The target was the polyketide biosynthesis acyl-carrier-protein AcpK from Bacillus subtilis.

Target sequence: MDKQRIFEVLITNICEVLPELDGHRFEPEDQLVELGADSVDRAEIITMVLEDLSLKIPRIELSGVKNIGELAEVLYDKVQSA

Starting nanobody, numbered sequentially along the chain: QVQLVESGGGSVQAGGSLRLSCAASGSRVAALNFGWFRQAPGKEREGVAALFLTKDSTYYANSVKGRFTVSLDNAKNTVYLQMNSLKPEDTALYYCAAWPLRQQSREALRRADYWGQGTQVTVSA

In silico complex, binder last:
């Protein structure tokens, strides 16, 4: 429910998939591609986040976001309407 | 790895108040729910209060409703239990506990994944 906690859940899963990012200072403007996530990594991150949040939505509904801040906003909106 | 450290226990007279704190740390803390359990001597451990964060729902045992309040400070990853109007029967060892966010039912209160060491609360008549 809290936007900040959803952002922290996202960061947790990014670091699970890309452990070299432990200790990285994430900003809302960061982009997964620029953080080193390939297409398999990005799909895995999204899957794990959706599982943590108990969201049953297709990954396509998260397409089109520019950065991790926007991704967190969409996730927040989906949690609120679920 | 998640660690839970309780503090704030102590001795008070009946009618008094205490506030317990649970500092949570570790890599998966953001993906957890939190709750408080207690165990009195010779009794089974019981769930006291729980915070289910995804839907902002709370649970309280009937024996503490209206007297205890559970809350979370997200910035500090610290869970609180405000205990008012304390009674001698509230005397127990109080534990902070945590379980995954995806476990949204009260059945999760039977099997928390992470536990603190506990903090003693003693309420004298």
């Amino acid at each position: 429910m809290d936007k900040q906690r959803i952002f922290e859940v996202l960061i947790t899963n990014i670091c699970e998939v890309l452990p070299e990012l432990d200790g990285h200072r994430f900003e809302p403007e960061d982009q997964l591609v620029e953080l080193g996530a390939d297409s398999v990594d990005r799909a895995e991150i999204i899957t794990m986040v959706l599982e943590d949040l108990s969201l049953k939505i297709p990954r396509i509904e998260l397409s089109g976001v520019k950065n991790i801040g926007e991704l967190a906003e969409v996730l927040y909106d989906k949690v609120q309407s679920a | 790895q998640v660690q839970l450290v309780e503090s704030g226990g102590g001795s008070v007279q009946a009618g008094g108040s205490l506030r317990l704190s649970c500092a949570a740390s570790g890599s998966r803390v953001a993906a957890l729910n939190f709750g408080w359990f207690r165990q009195a001597p010779g009794k089974e451990r019981e769930g006291v209060a729980a915070l289910f964060l995804t839907k902002d729902s709370t649970y309280y045992a009937n024996s503490v409703k209206g007297r205890f309040t559970v809350s979370l400070d997200n910035a500090k990853n610290t869970v609180y239990l405000q205990m008012n109007s304390l009674k001698p029967e509230d005397t127990a060892l109080y534990y902070c506990a945590a379980w995954p966010l995806r476990q949204q039912s009260r059945e999760a209160l039977r099997r928390a994944d992470y536990w603190g060491q506990g903090t003693q609360v003693t309420v004298s008549a």

Every structure and outcome here reflects a model's prediction of the interface, and none was measured at the bench.

Round 1 tested L53Y in the binder's CDR2, and predicted affinity decreased sharply. The leucine had rested against the target's R5, whereas with tyrosine the model could not place the nanobody with confidence. A longer, rigid ring may not have fitted beside that arginine. The starting design remained the incumbent.

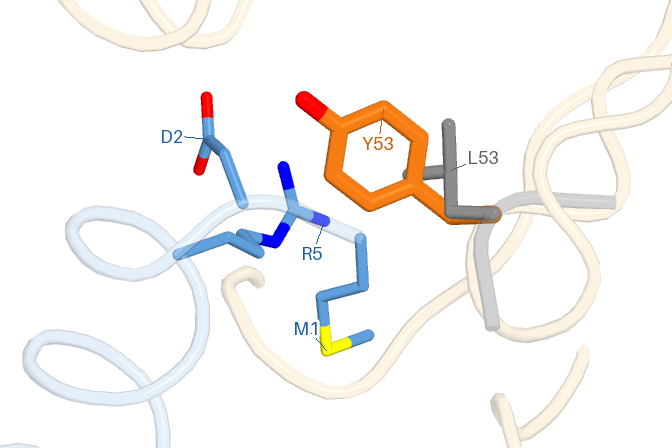
L53Y near target M1, D2 and R5, with the old side chain gray, the new one orange and target residues blue. The close-ups each come from a single predicted structure, whose polar contacts are dashed; the text follows the consensus of the predictions, so the two can differ.

In round 2, R28N in CDR1 was expected to hurt. The arginine had packed against target T12, hydrogen-bonded to N13 and formed salt bridges with E16 and D52. Asparagine, shorter and neutral, kept only the T12 contact. The binder's T54 picked up contacts along target D52, L53 and S54, but these apparently did not make up for the lost charge pairing.

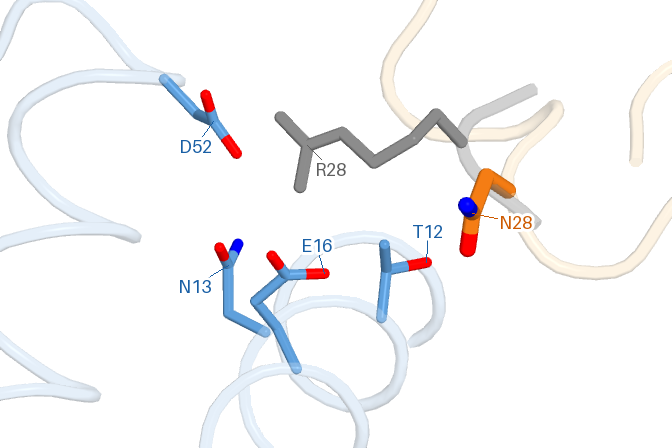
R28N with target T12, N13, E16 and D52.

Round 3 made A31M, also in CDR1, giving a design that was predicted to bind worse. Alanine had only grazed target R5, V9 and D52, while methionine lay against V9, T12 and D52. However, the binder's R28 lost its links to N13 and D52, and its A30 came off V9. The larger side chain seemed to make its contacts at its neighbors' expense.

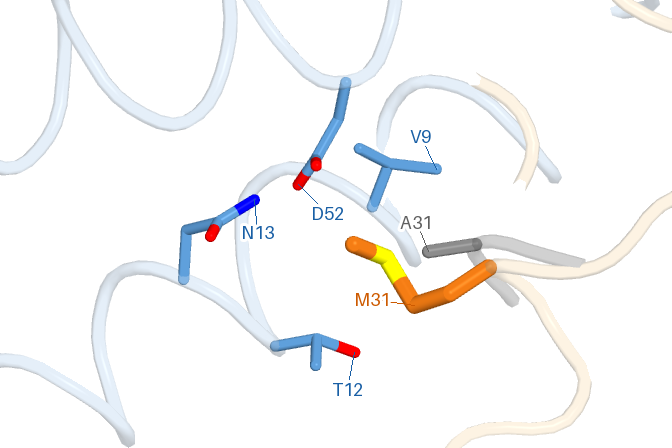
A31M among target V9, T12, N13 and D52.

The CDR2 mutation K55R, in round 4, left the nanobody less likely to bind, by the model. Lysine had brushed target A82, and arginine merely brushed S54 instead. Elsewhere, the binder's T54, L101 and R102 gained packing against target L53, D52 and E51, respectively, while R28 lost its hydrogen bond to N13. These mixed changes did not clearly explain the decline.

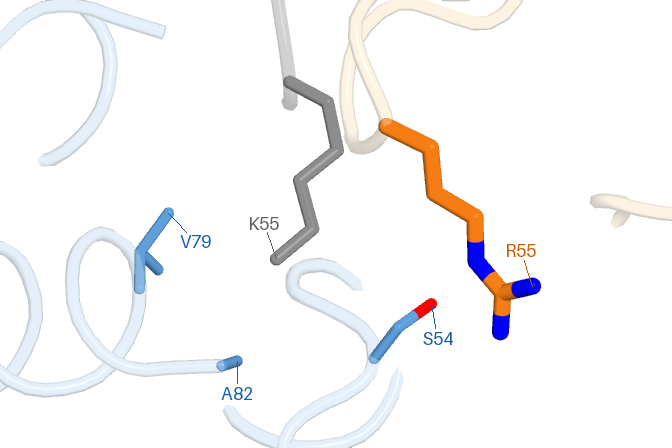
K55R near target S54, V79 and A82.

With R28A in round 5, predicted affinity decreased. Alanine gave up the arginine's polar interactions with target N13, E16 and D52 and hardly reached T12. The binder's A31 settled against T12 and its T54 against D52 and L53, while A30 left V9. As with asparagine, the likely cost was removing a long, positive side chain from between acidic residues.

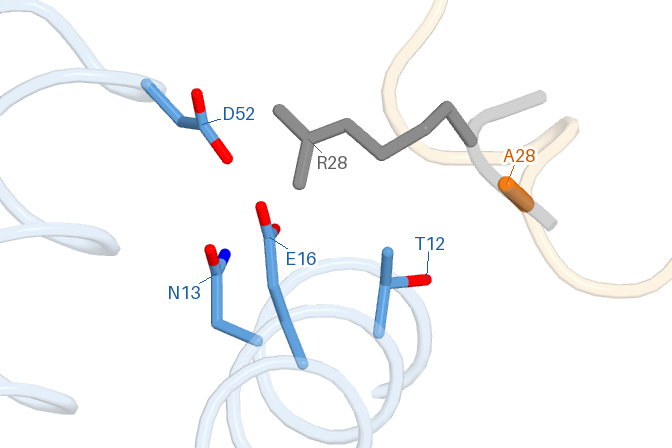
R28A with target T12, N13, E16 and D52.

Round 6 moved to CDR3 with L101Y, which was expected to be a much weaker binder. Leucine had made only glancing contact with target V9, D52 and L53, yet the tyrosine variant had no reliable docked pose. One possible reading was that a lightly touching residue can still sit in a space too tight for an aromatic ring.

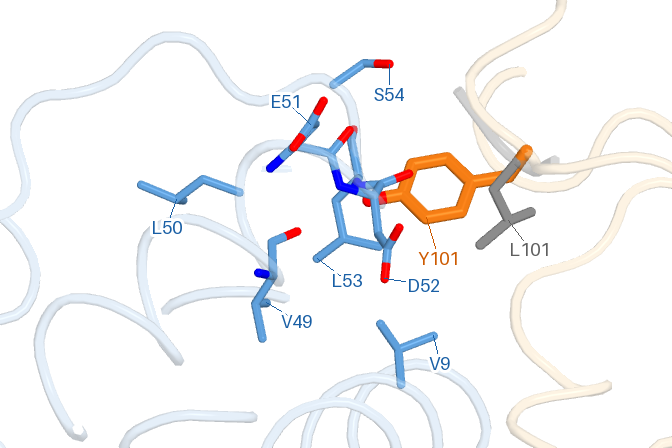
L101Y, laid onto the earlier design's pose, with target V9 and V49 through S54.

A30Q in CDR1, tried in round 7, was predicted to bind worse. Alanine had hydrogen-bonded through its backbone to target R5 and packed against E8 and V9. Glutamine retained the backbone bond and the E8 contact but lost V9. Its flexible, polar side chain found no new partner, which may have made it a poor match for this face of the helix.

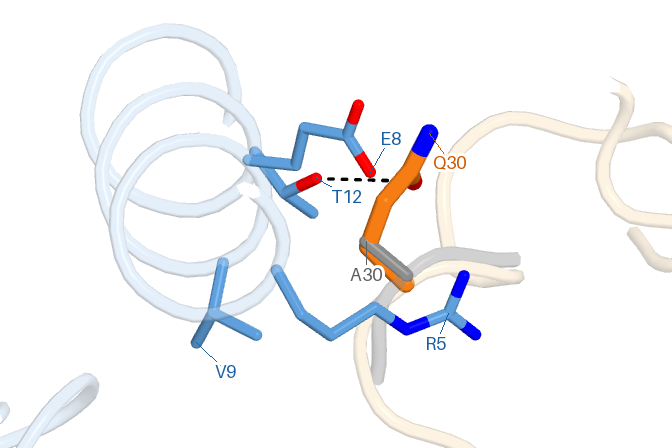
A30Q beside target R5, E8, V9 and T12.

Round 8 tried A30V, and predicted affinity was essentially unchanged. Valine preserved all of alanine's contacts and also reached target T12, while the binder's framework residue N74 lost a hydrogen bond to target D2. A small nonpolar side chain appeared to be tolerated, with gain and loss perhaps cancelling. The starting design was still the incumbent.

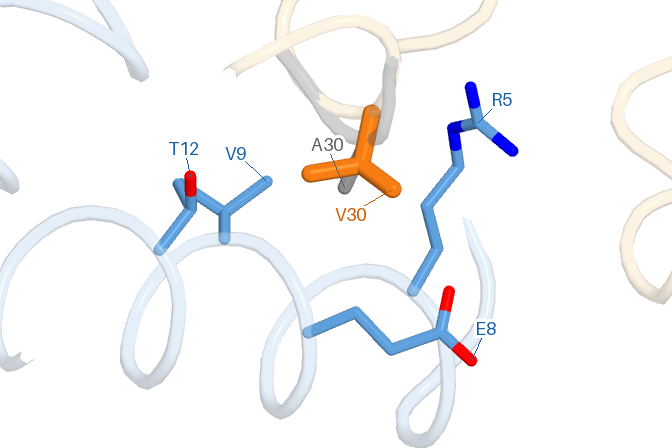
A30V beside target R5, E8, V9 and T12.

In round 9, the CDR2 charge reversal D56K was expected to hurt. Aspartate had lain just within reach of target M1, and lysine skimmed M1 and Q80 without engaging either. Such faint contacts explained little, although a negative side chain might suit the positively charged amino terminus at M1 better than a positive one.

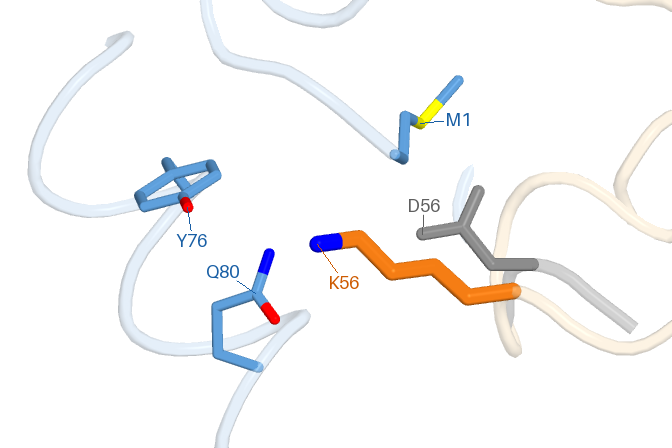
D56K near target M1, Y76 and Q80.

Round 10 shortened a CDR3 side chain with Q104N, and the design was more likely to bind, by the model. Glutamine had hydrogen-bonded to target S54, which asparagine scarcely touched, and the binder's R28 gained packing against target E16. The local contacts did not account for the improvement, though the S54 bond was evidently dispensable. The Q104N design became the incumbent.

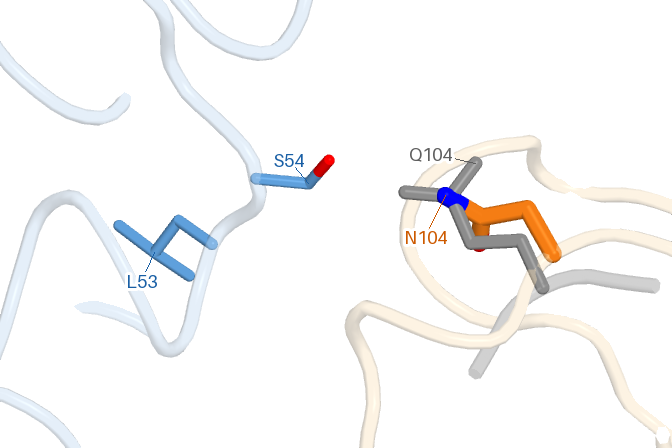
Q104N near target L53 and S54.

On that background, round 11 tested R28W, which was predicted to bind far worse. In the incumbent, arginine lay along target T12 and E16, hydrogen-bonded to N13 and paired with the charges of E16 and D52. With tryptophan, no trustworthy complex emerged. Like asparagine and alanine it lacked the positive charge, and its bulk probably compounded the loss.

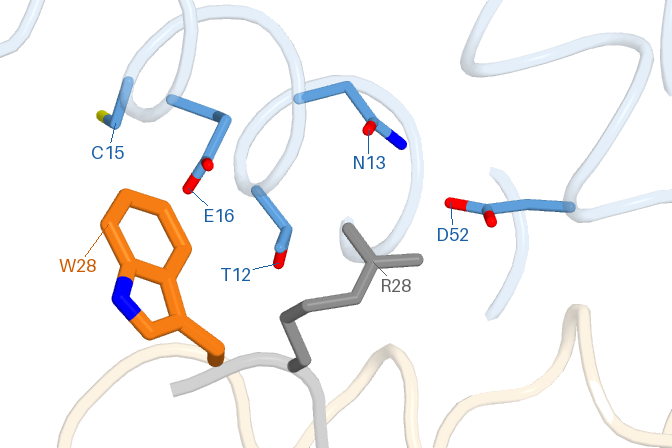
R28W with target T12, N13, C15, E16 and D52.

V29L in CDR1 followed in round 12, and predicted affinity fell steeply. Valine had contacted the target through a backbone hydrogen bond to R5, which leucine could in principle also make, yet the model no longer settled on a pose. The contacts offered no direct explanation. The compact, branched valine may have helped hold CDR1 in shape.

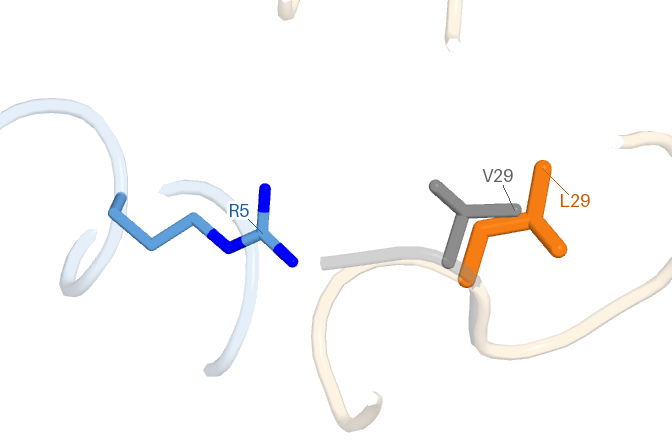
V29L next to target R5.

Round 13 introduced L101E in CDR3, and this was expected to hurt badly. The incumbent's leucine packed against target M1, but the glutamate variant could not be docked convincingly. A negative charge near target D52 and the nonpolar V9 and L53 was plausibly unwelcome. Together with the tyrosine result, this suggested a preference for a medium-sized aliphatic side chain.

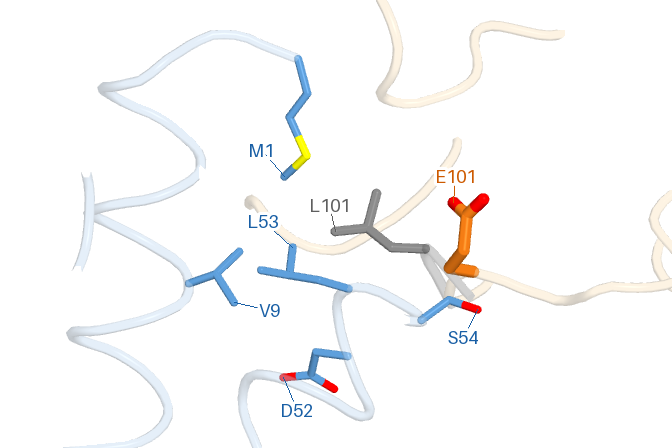
L101E, laid onto the earlier design's pose, with target M1, V9, D52, L53 and S54.

In round 14, D56V in CDR2 gave what was expected to be a weaker binder. In this incumbent, aspartate hydrogen-bonded to the backbone of target M1, while valine made only passing contact there. A new bond from the binder's K55 to the backbone of target A82 did not offset the change. Neither valine nor lysine could accept a hydrogen bond through its side chain, which may have been why aspartate was preferred.

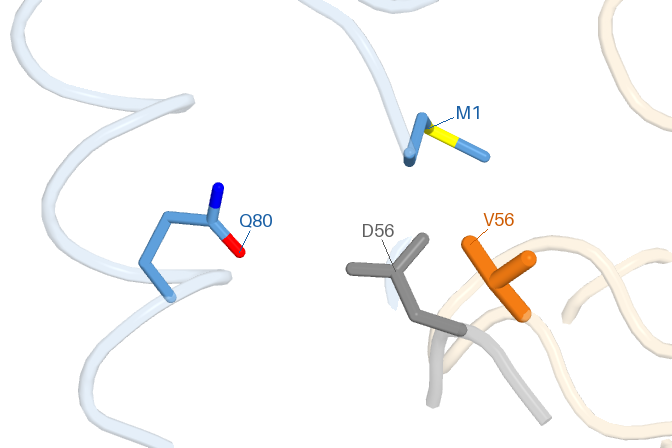
D56V near target M1 and Q80.

Round 15 put L53P into CDR2, making the nanobody far less likely to bind, by the model. Leucine had again been lying against target R5, and the proline variant's placement was uncertain. Proline has less reach and constrains the backbone. Since tyrosine had also fared poorly, the site seemed to need leucine's particular size and shape.

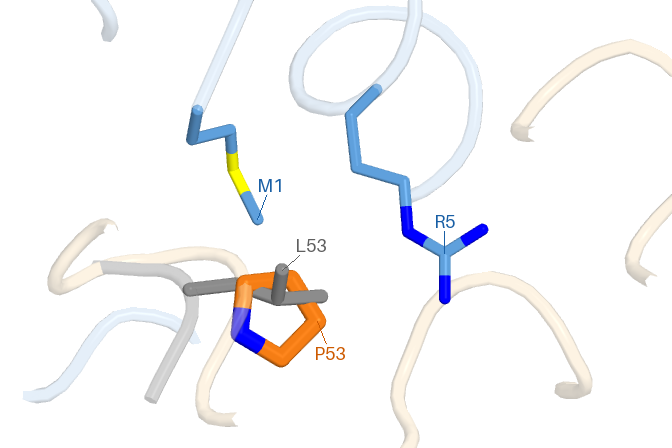
Binder L53P near target M1 and R5.

With T54I in CDR2, in round 16, predicted affinity increased. Threonine had sat at the fringe of target M1, L53 and V79, whereas isoleucine packed against the target's L53. Replacing a hydroxyl with hydrocarbon likely suited this nonpolar patch. Meanwhile, the binder's R28 gained a backbone hydrogen bond to target T12 and lost its salt bridge with E16. T54I joined Q104N in the incumbent.

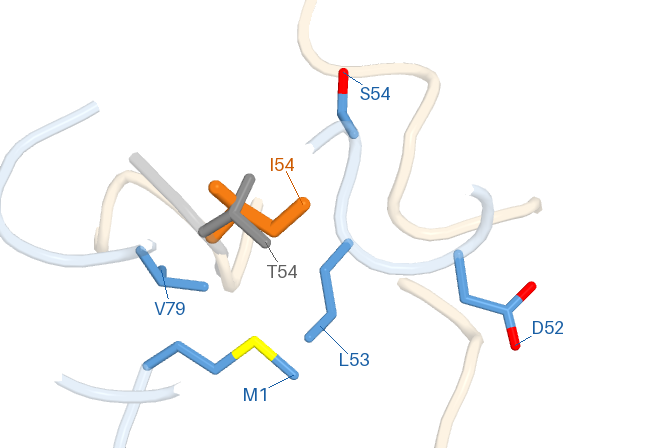
T54I with target M1, D52, L53, S54 and V79.

Round 17 returned to CDR1 with A30W, which was predicted to bind better. Tryptophan kept alanine's backbone bond to target R5 and its contact with E8, but traded packing on V9 for packing on R5. The binder's N74 also closed in on R5, and R28 regained its E16 salt bridge while losing the backbone bond to T12. A broad aromatic ring can lie favorably against arginine, and neither glutamine nor valine had added that contact, so it was a plausible source of the gain. A30W was carried forward.

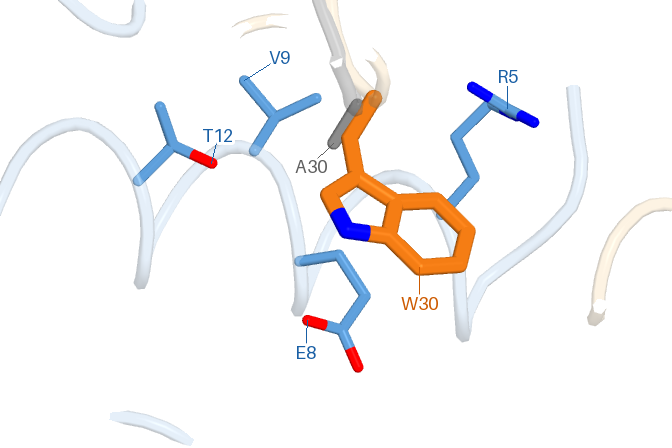
A30W beside target R5, E8, V9 and T12.

A112P in CDR3, the mutation in round 18, was expected to be a much weaker binder. Neither alanine nor proline made lasting contact with the target. The binder's R102 gained packing against target E51 and a backbone-to-backbone bond with D52, while N74 lost its packing against R5. The effect was presumably indirect, perhaps because proline altered the shape of CDR3.

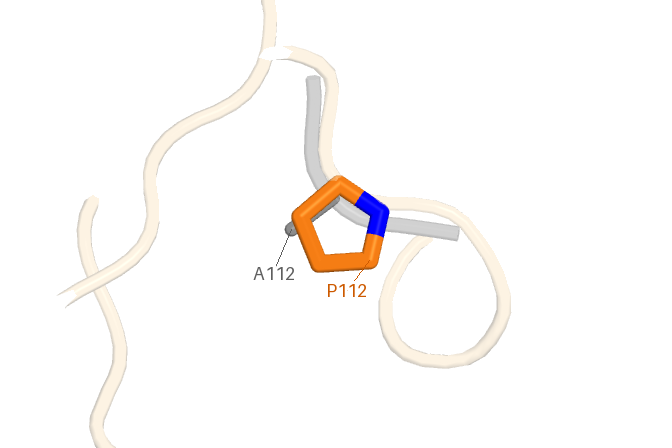
A112P, with no target residue close enough to be drawn.

Round 19 tested R106L, also in CDR3, and the design was predicted to bind about as well as the incumbent. Neither arginine nor leucine engaged the target consistently, so this charge probably contributed little to the interface. The mutation was not retained.

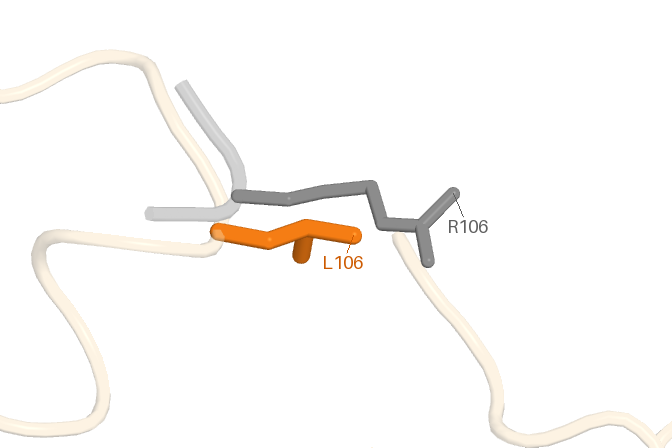
R106L, with no target residue close enough to be drawn.

The best design overall came from round 17 and combined A30W, T54I and Q104N. It had a confidently modelled interface and was predicted to bind far better than the starting nanobody.

Final sequence: QVQLVESGGGSVQAGGSLRLSCAASGSRVWALNFGWFRQAPGKEREGVAALFLIKDSTYYANSVKGRFTVSLDNAKNTVYLQMNSLKPEDTALYYCAAWPLRQNSREALRRADYWGQGTQVTVSA

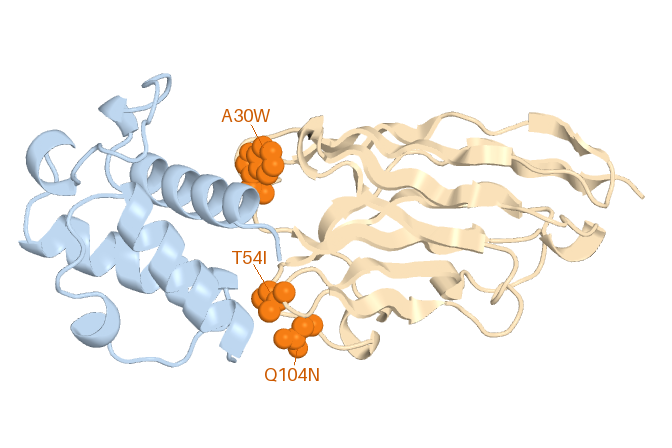
The whole final complex, with the target pale blue, the binder pale orange and side chains that differ from the start as orange spheres.

Against AcpK, the predictions favored a binder that surrounded the target's R5 and met its acidic residues with arginine. Around R5, that meant backbone hydrogen bonds from binder V29 and W30, an aromatic side chain at 30 lying against R5 and E8, and leucine at 53. Framework residues N74 and N77 also hydrogen-bonded to R5, although neither was varied. Binder R28 bridged target E16 and D52, and every replacement tried there lowered predicted affinity. R102, also left unmutated, paired with D52 as well.

Toward the edges, the model preferred a nonpolar isoleucine at binder position 54 against target L53, leucine at 101 against target M1, and aspartate at 56 to accept a hydrogen bond from the M1 backbone. Asparagine was favored over glutamine at 104, for reasons the contacts left unclear.

The predictions argued against removing the charge at binder position 28, enlarging V29 or A31, placing glutamine at 30 or arginine at 55, putting tyrosine at 53 or 101, making 101 acidic, and introducing proline at 53 or 112. Added contacts alone were a poor guide, since several variants gained them and still fell in predicted affinity.